The target was a BrnT family toxin from an unclassified Pseudoalteromonas, and its sequence, possibly one domain of the protein, read: MEFEWDDPLRQERRDIRNNYGEPRYQTIGKGPVGILFVVYTVRVYELGKPINRLISVRRANKKEILQYESRTFARGLQNER
The starting binder was an antibody Fv, a VH paired with a VL: VH: QVQLKQSGAELMKPGASVKISCKATGYTFTSYRMEWVKQRPGHGLEWIGEIYPKSGVTNYNEKFKGKATLTADTSSNTAYMQLSSLTSEDSAVYYCARGRNSGRLFVGPLSFDFWGQGTSVTVSS VL: DIQLTQSPASLSASVGETVTITCRASGNIDYRLAWYQQKQGKSPQLLVYNAANLEDGVPSRFSGSGSGTQYSLKINSLQPEDFGNYYCQHWENFTVTFGGGTKLELK

Here is the predicted structure of the unmutated complex.
């Protein structure tokens, strides 16, 4: 699935569901077959350049799509796994 | 080469409206968001908002909702900001700037990589 | 909303010195920070994005670092053209915030 990283309505929030030993982010945006929910982390390698590392990609559920459409994803609950 | 050329200085009366233009050249206008920034002496830089020219989608700093209106004309590669109901608090230099794309990272704008020369607005009493 | 506190507000230094300007966020911003230089009478210019990525054409004497809530811009071996104002910038979703600025003056 190709995620549109430059979707003008893409939103994100820090993933606080667990202590992963590194920051993880949930991001929501357009894909080829609708809205996708993506979890990624950012690694800072040599020369201090950040690079993402994808953890998971799935279709957004109904609640997440509503959050995307209302621009409220960053304030949404993270207790649904 | 990327250039953002803004319209000239404006001397305005309180209560009037002003529209500032920002003409983009040297890149694909519809592929980047356009950002607007206010600078008053002693107040640093304040983000006003942004527009995605292809879609017309806008995002505003809450402080400037009702004060600023952002539009874009893709036929002339020009972004506009209108300021309404001018007061002395609106006297400032206003910049347009191009917002960098995400580069498969955090939600943007990541940074403002090219800036216009600024437009001075003076509201007299 | 995230607030950014720059320190110091002003700084005097000599050509050839090394200086550090800091930007502290009110919450964790995870590298979502940029640095700008603004010389007297000119538009701001991007120096560093993503906390540590040097913009093309910016001299290597500039470097950014930091993590979490604390970030720094370091200028090694100051040159006469480096004096001016410096701003940090954070973004998150649909919000962009600037720090209050740091004025760097010739001692």
């Amino acid at each position: 699935m190709e995620f549109e990283w430059d979707d003008p309505l893409r939103q994100e929030r820090r993933d606080i569901r667990n202590n992963y030993g590194e920051p993880r982010y949930q991001t929501i945006g357009k894909g080829p077959v609708g809205i996708l929910f993506v979890v990624y982390t950012v690694r800072v390698y040599e020369l201090g350049k950040p690079i993402n590392r994808l953890i998971s990609v799935r279709r957004a559920n109904k609640k997440e799509i509503l959050q995307y459409e209302s621009r409220t994803f960053a304030r949404g609950l993270q207790n649904e796994r | 080469q990327v250039q953002l050329k803004q319209s000239g200085a404006e001397l305005m009366k309180p209560g009037a409206s002003v529209k500032i233009s920002c003409k983009a050249t040297g890149y694909t206008f519809t592929s980047y968001r356009m950002e607007w920034v206010k600078q008053r002496p002693g107040h640093g830089l304040e983000w006003i908002g942004e527009i995605y020219p292809k879609s017309g989608v806008t995002n505003y700093n809450e402080k400037f909702k009702g004060k600023a209106t952002l539009t874009a004309d893709t036929s002339s590669n020009t972004a506009y900001m209108q300021l309404s109901s001018l007061t002395s608090e609106d006297s400032a230099v206003y910049y347009c700037a191009r917002g960098r794309n995400s580069g498969r990272l955090f939600v943007g704008p990541l940074s403002f990589d090219f800036w216009g020369q600024g437009t001075s607005v003076t509201v007299s009493s | 909303d995230i607030q950014l506190t720059q320190s110091p507000a002003s700084l005097s230094a000599s050509v050839g010195e090394t200086v550090t300007i800091t930007c502290r966020a009110s919450g964790n911003i995870d590298y979502r920070l940029a640095w700008y230089q603004q010389k007297q009478g000119k538009s701001p210019q991007l120096l560093v994005y993503n906390a540590a990525n040097l913009e093309d054409g910016v001299p290597s004497r500039f470097s950014g670092s930091g993590s979490g809530t604390q970030y720094s811009l370091k200028i090694n071996s100051l040159q006469p053209e480096d004096f001016g104002n410096y701003y940090c910038q954070h973004w998150e979703n649909f919000t962009v915030t600037f720090g209050g600025g740091t004025k760097l003056e010739l001692k």

BrnT toxins are ribonucleases, normally held in check by a partner antitoxin, BrnA. Both the structures and the verdicts on binding here were computed from predicted complexes, not measured, so whether any of these designs really binds is unknown. Residues marked VH or VL belong to the binder, all others to the target, and numbering runs sequentially along each chain.

The site was mostly strands and loops, with charge and greasy surface side by side. Asp6 and Glu12 offered negative charge, Arg14 and Arg71 positive charge, and Trp5, Pro8, Leu9, Val42, Val44 and Pro50 nonpolar surface. In the starting model, VH Tyr52 lay against Pro8 and VH Asn59 hydrogen-bonded to Arg71. The CDR-H3 loop ran from Asp6 past Trp5 to Pro50 and Asn52. On the other chain, VL Asp30 formed a salt bridge with Arg14, VL Arg32 formed one with Glu12, and VL Phe94 covered Leu9, Gln11 and Arg71.

Trial 1 was VH V57M with VL F94M. The pair was predicted to be tolerated, with no real change, and the baseline stayed as it was. VH Met57 settled onto Leu9 and Arg71, which VH Val57 had only brushed, while VL Met94 kept just a light touch on Arg71. The gain in one loop may have offset the loss in the other.

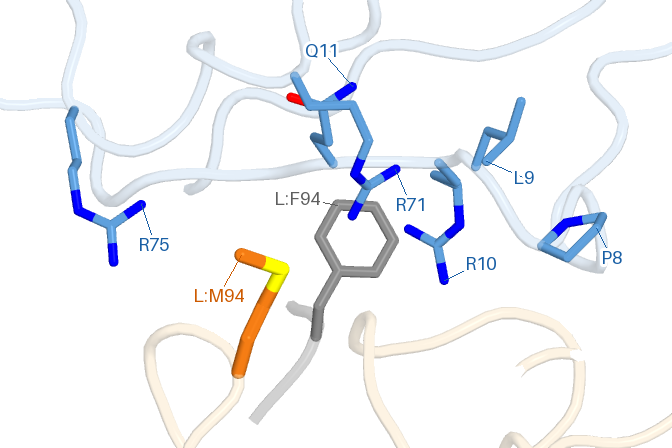
VL F94M near Leu9, Gln11 and Arg71, with the old side chain in gray, the new one in orange and the target in blue. The close-ups each come from a single predicted structure, whose polar contacts are dashed; the description keeps to bonds found in a majority of the models.

Trial 2 was a single edit, VL N50A in CDR-L2. It was predicted to be advantageous, and it joined the baseline. VL Asn50 had rested on Pro50; the smaller VL Ala50 only grazed it. No new contact explained the gain, though a small nonpolar side chain may simply suit the proline better than a polar amide.

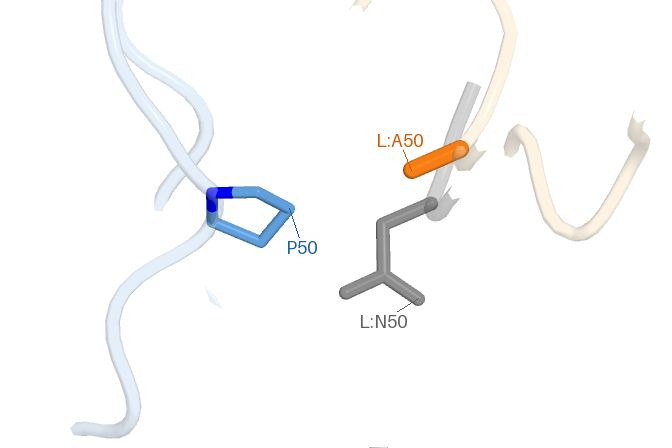
VL N50A beside Pro50.

Trial 3 combined three heavy-chain edits, N59S/S102N/V107E. Together they were predicted to be damaging, and the baseline was kept. VH Ser59 lost the hydrogen bond to Arg71, and VH Asn102 made only slight contact with Asp6. VH Val107 had sat among Arg10, Gln11 and Glu12, but the whole pose shifted and left VH Glu107 at the edge of Pro50 and Ile51. A charged side chain is a poor match for that nonpolar pair, which may have contributed; the trial could not separate the three.

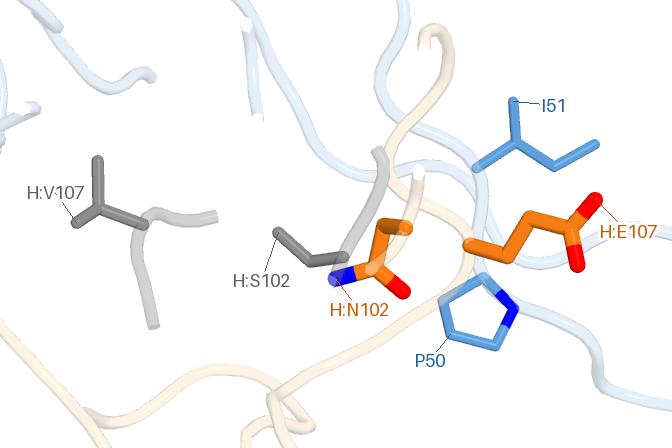
VH V107E and S102N, with the old binder laid onto the new pose, near Pro50 and Ile51.

Trial 4 joined VH N101K/G103M to VL R32K. The set was predicted to be advantageous, and all three edits entered the baseline. VL Arg32 had by then been only skimming Glu12, whereas VL Lys32 formed a salt bridge with it, hydrogen-bonded to Tyr40 and lay against Tyr25. VH Arg33 also gained a salt bridge with Asp6, while VH Lys101 and VH Met103 touched the target only lightly. Better-paired charges probably helped, but no single edit could be credited.

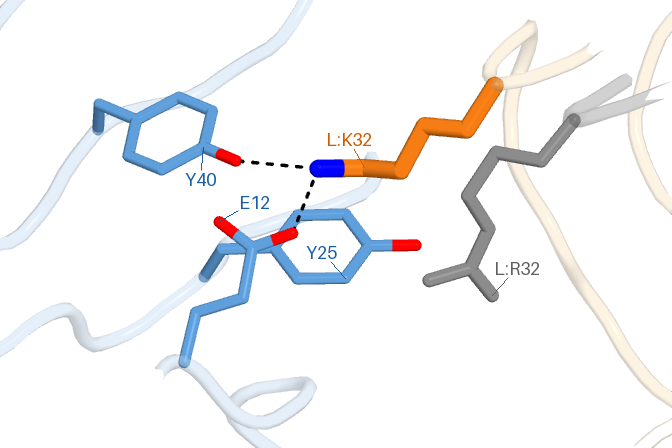
VL R32K near Glu12, Tyr25 and Tyr40.

Trial 5 was VH R33Q/N59Y/V107Y. It was predicted to be damaging, so the baseline did not move. The new tyrosines were busy: VH Tyr59 reached Pro8 and Arg71, and VH Tyr107 lay on Tyr25, Tyr40, Val42 and Pro50. VH Gln33, however, had no lasting contact where VH Arg33 had paired with Asp6, and the pose shifted. The loss of that positive charge may have outweighed the added aromatic contact.

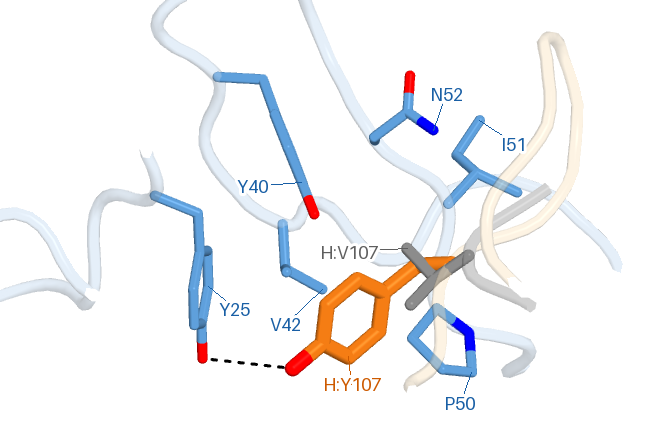
VH V107Y among Tyr25, Tyr40, Val42 and Pro50.

Trial 6 paired VH Y52E with VL D30G. It was predicted to be damaging, and neither edit was kept. VH Glu52 still lay against Pro8, but the salt bridge between VH Arg33 and Asp6 disappeared. VL Asp30 had held Arg14 by a salt bridge and Tyr25 by a hydrogen bond; VL Gly30, with no side chain, could do neither. That lost charge pairing was a likely part of the cost, though the edits were not tested apart.

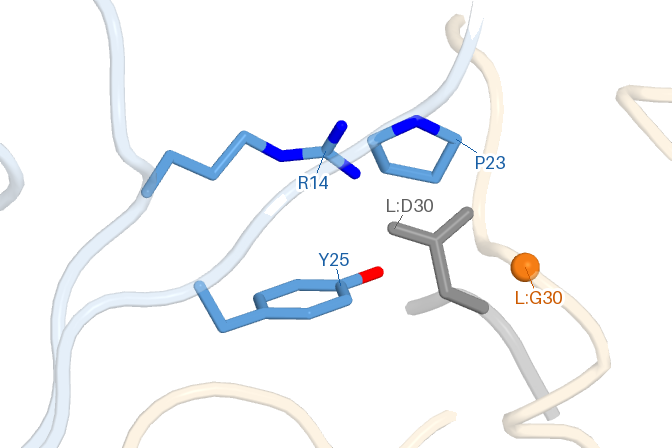
VL D30G near Arg14, Pro23 and Tyr25.

Trial 7 put VH M103Y together with VL F94T. This too was predicted to be damaging, and the baseline held. VH Tyr103 touched Trp5 and Asn52 as lightly as the methionine had. VL Thr94 lost hold of Leu9, Gln11 and Arg71 altogether, and the salt bridge from VL Asp30 to Arg14 went as well. Threonine may be too small to cover the surface that phenylalanine did.

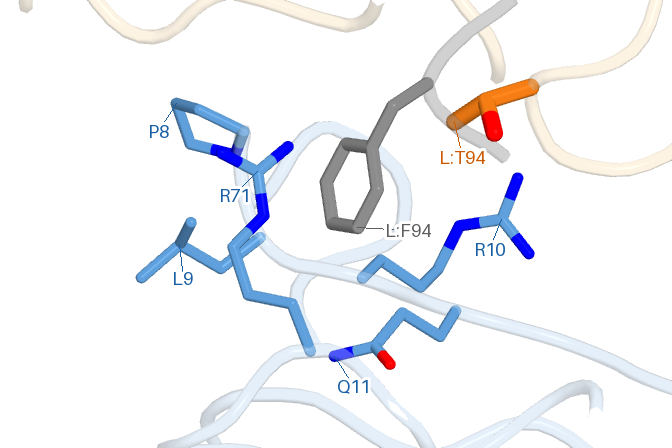
VL F94T near Leu9, Gln11 and Arg71.

Trial 8 was VH S55Y/F106Y. The two were predicted to be advantageous and became part of the baseline. VH Ser55 had merely skirted Pro8, while VH Tyr55 lay fully against it. Nearby, VH Tyr52 picked up a hydrogen bond to Asp6. VH Tyr106 stayed at the margin of Pro50 and Asn52, much as VH Phe106 had at Asn52. The extra aromatic surface on Pro8 was the most visible change, but the edits arrived together.

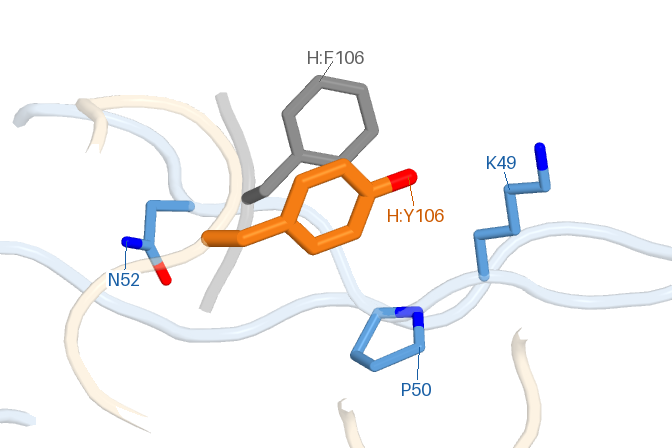
VH F106Y near Lys49, Pro50 and Asn52.

Trial 9 was VL N53V alone. It was predicted to be tolerated, neither better nor worse, and the baseline kept its asparagine. Both side chains lay against Lys49. With the same contact before and after, the polar amide seemed to add little here.

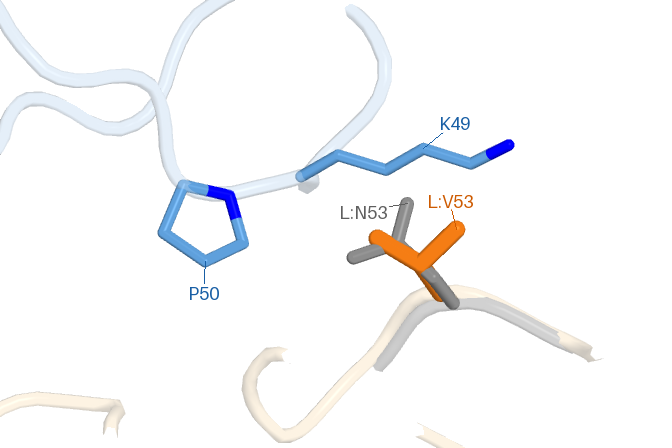
VL N53V beside Lys49 and Pro50.

Trial 10 was VH R104Y with VL N93Y. It was predicted to be strongly damaging, and the baseline was unchanged. VH Tyr104 kept Trp5 and the backbone hydrogen bond to Asn52, and even added Leu54. VL Asn93 had hydrogen-bonded to the backbone of Glu12; VL Tyr93 bonded to Arg10 instead. A bulky ring may have fitted poorly in place of the small amide, but the contacts did not account for so large a drop.

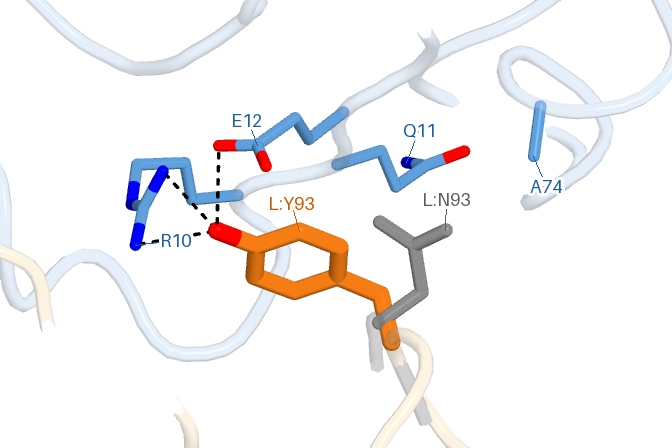
VL N93Y near Arg10, Gln11 and Glu12.

Trial 11 was VH V57S with VL D30E. It was predicted to be damaging, and both edits were dropped. VH Ser57 made less of Pro8 than VH Val57 had. VL Glu30 still lay on Pro23 and Tyr25, yet it lost both the salt bridge to Arg14 and the hydrogen bond to Tyr25. Since glutamate carries the same charge as aspartate, its longer side chain may have been the problem.

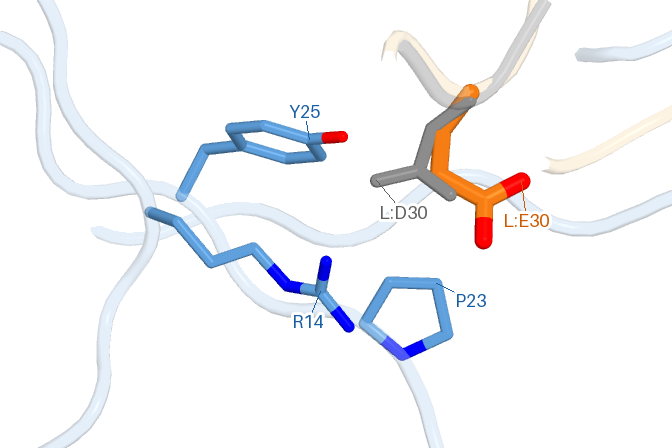
VL D30E near Arg14, Pro23 and Tyr25.

Trial 12 tested VL Y31K by itself. It was predicted to be damaging, and the baseline stood. VL Tyr31 had covered Val42, Val44 and Pro50; VL Lys31 found no stable partner. VH Tyr106 moved onto Pro50, but that did not make up the difference. A charged chain in place of an aromatic one probably suited this nonpolar patch badly.

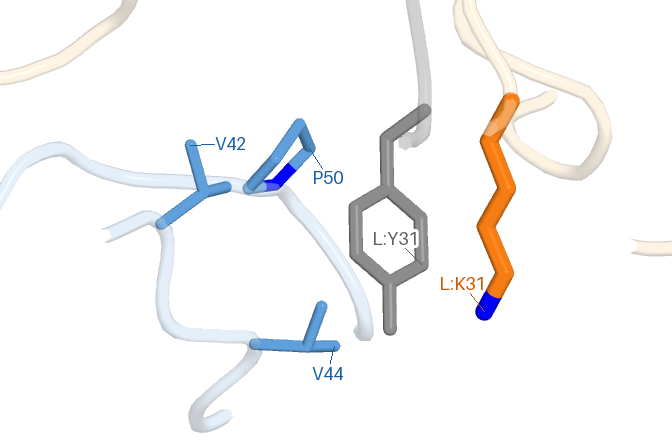
VL Y31K near Val42, Val44 and Pro50.

Trial 13 was VH S102Q, again alone. It was predicted to be tolerated, with no meaningful change, so the serine remained. VH Ser102 had hydrogen-bonded to the backbone of Trp5; VH Gln102 gave that up but lay against Trp5 and Asp6. The backbone hydrogen bond to Asp6 survived, which may be why the swap cost so little.

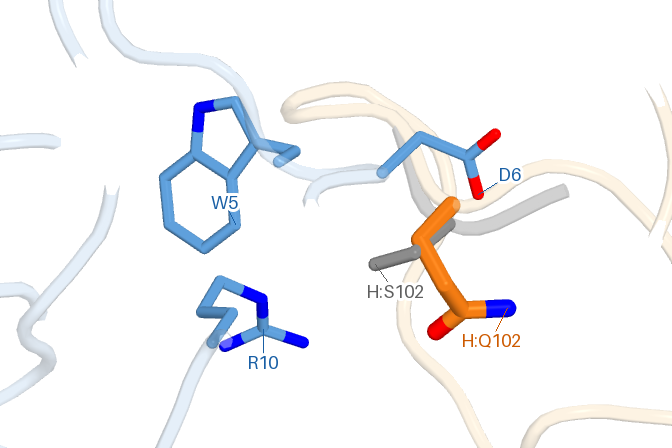
VH S102Q near Trp5, Asp6 and Arg10.

Trial 14 was VH N59W on its own. It was predicted to be damaging, and the asparagine was retained. VH Trp59 covered Leu9, Gln11 and Arg71 and hydrogen-bonded to the backbone of Pro8, but the hydrogen bond to Arg71 was gone. VL Phe94 also lost its contact with Leu9, so the large ring may have crowded its neighbor.

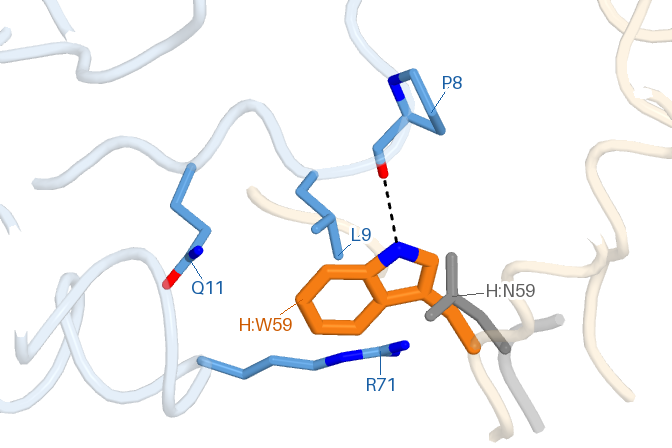
VH N59W near Pro8, Leu9, Gln11 and Arg71.

Trial 15 was VH R33M with VL F94L. It was predicted to be strongly damaging, and the baseline stayed put. The model gave no trustworthy placement for the edited binder, so its new contacts could not be read. VH Met33 cannot offer the positive charge that had paired with Asp6, a plausible part of the loss.

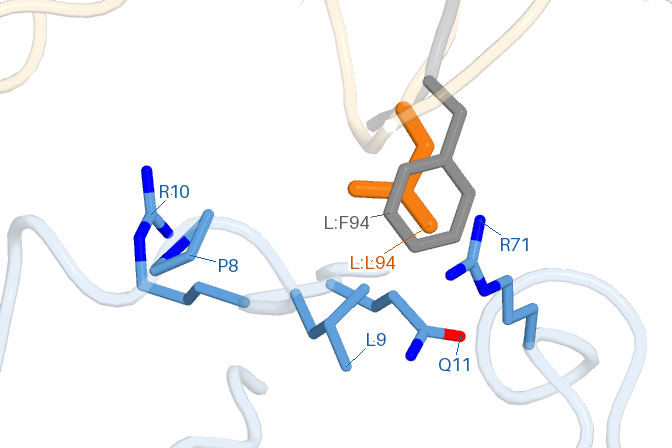
VL F94L near Leu9, Gln11 and Arg71.

The overall best was therefore the baseline set in trial 8, carrying VH S55Y/N101K/G103M/F106Y and VL R32K/N50A. It was predicted to be a large improvement on the start, with moderate confidence in its interface: VH: QVQLKQSGAELMKPGASVKISCKATGYTFTSYRMEWVKQRPGHGLEWIGEIYPKYGVTNYNEKFKGKATLTADTSSNTAYMQLSSLTSEDSAVYYCARGRKSMRLYVGPLSFDFWGQGTSVTVSS VL: DIQLTQSPASLSASVGETVTITCRASGNIDYKLAWYQQKQGKSPQLLVYAAANLEDGVPSRFSGSGSGTQYSLKINSLQPEDFGNYYCQHWENFTVTFGGGTKLELK

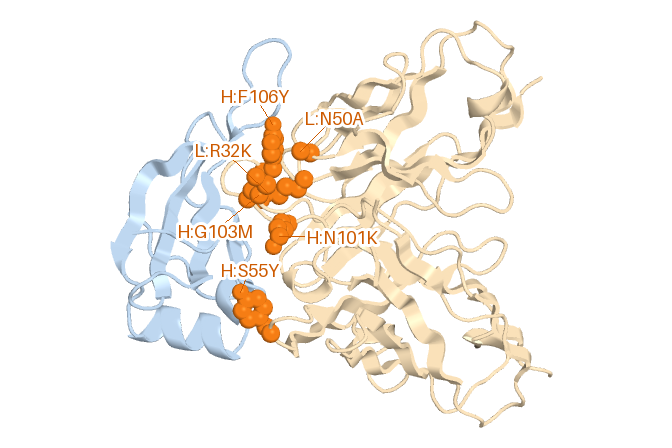
The whole final complex, target in pale blue and binder in pale orange, with the side chains that differ from the start as orange spheres.

What, then, did the predictions favor against this target? First, matched charge: arginine at VH 33 facing Asp6, aspartate at VL 30 facing Arg14, and lysine at VL 32 facing Glu12. Every replacement tried at VH 33 and VL 30 fell in a damaging set, even glutamate for aspartate, though always alongside other edits.

Second, aromatic cover on the nonpolar patches. Tyrosine at VL 31 had the clearest support, because its loss was tested alone. Tyrosine at VH 55 looked useful on Pro8, but arrived with F106Y. Phenylalanine at VL 94 was the safer choice: methionine passed in one pairing, while threonine and leucine sat in damaging ones.

Third, restraint with size. Asparagine at VH 59 was favored over tryptophan, and serine and tyrosine there also belonged to damaging sets. Small alanine suited VL 50. VL 53 and VH 102 were more forgiving, accepting valine and glutamine respectively. The things to avoid were lysine at VL 31, lost charge partners at Asp6 and Arg14, and the assumption that more contact means better predicted binding.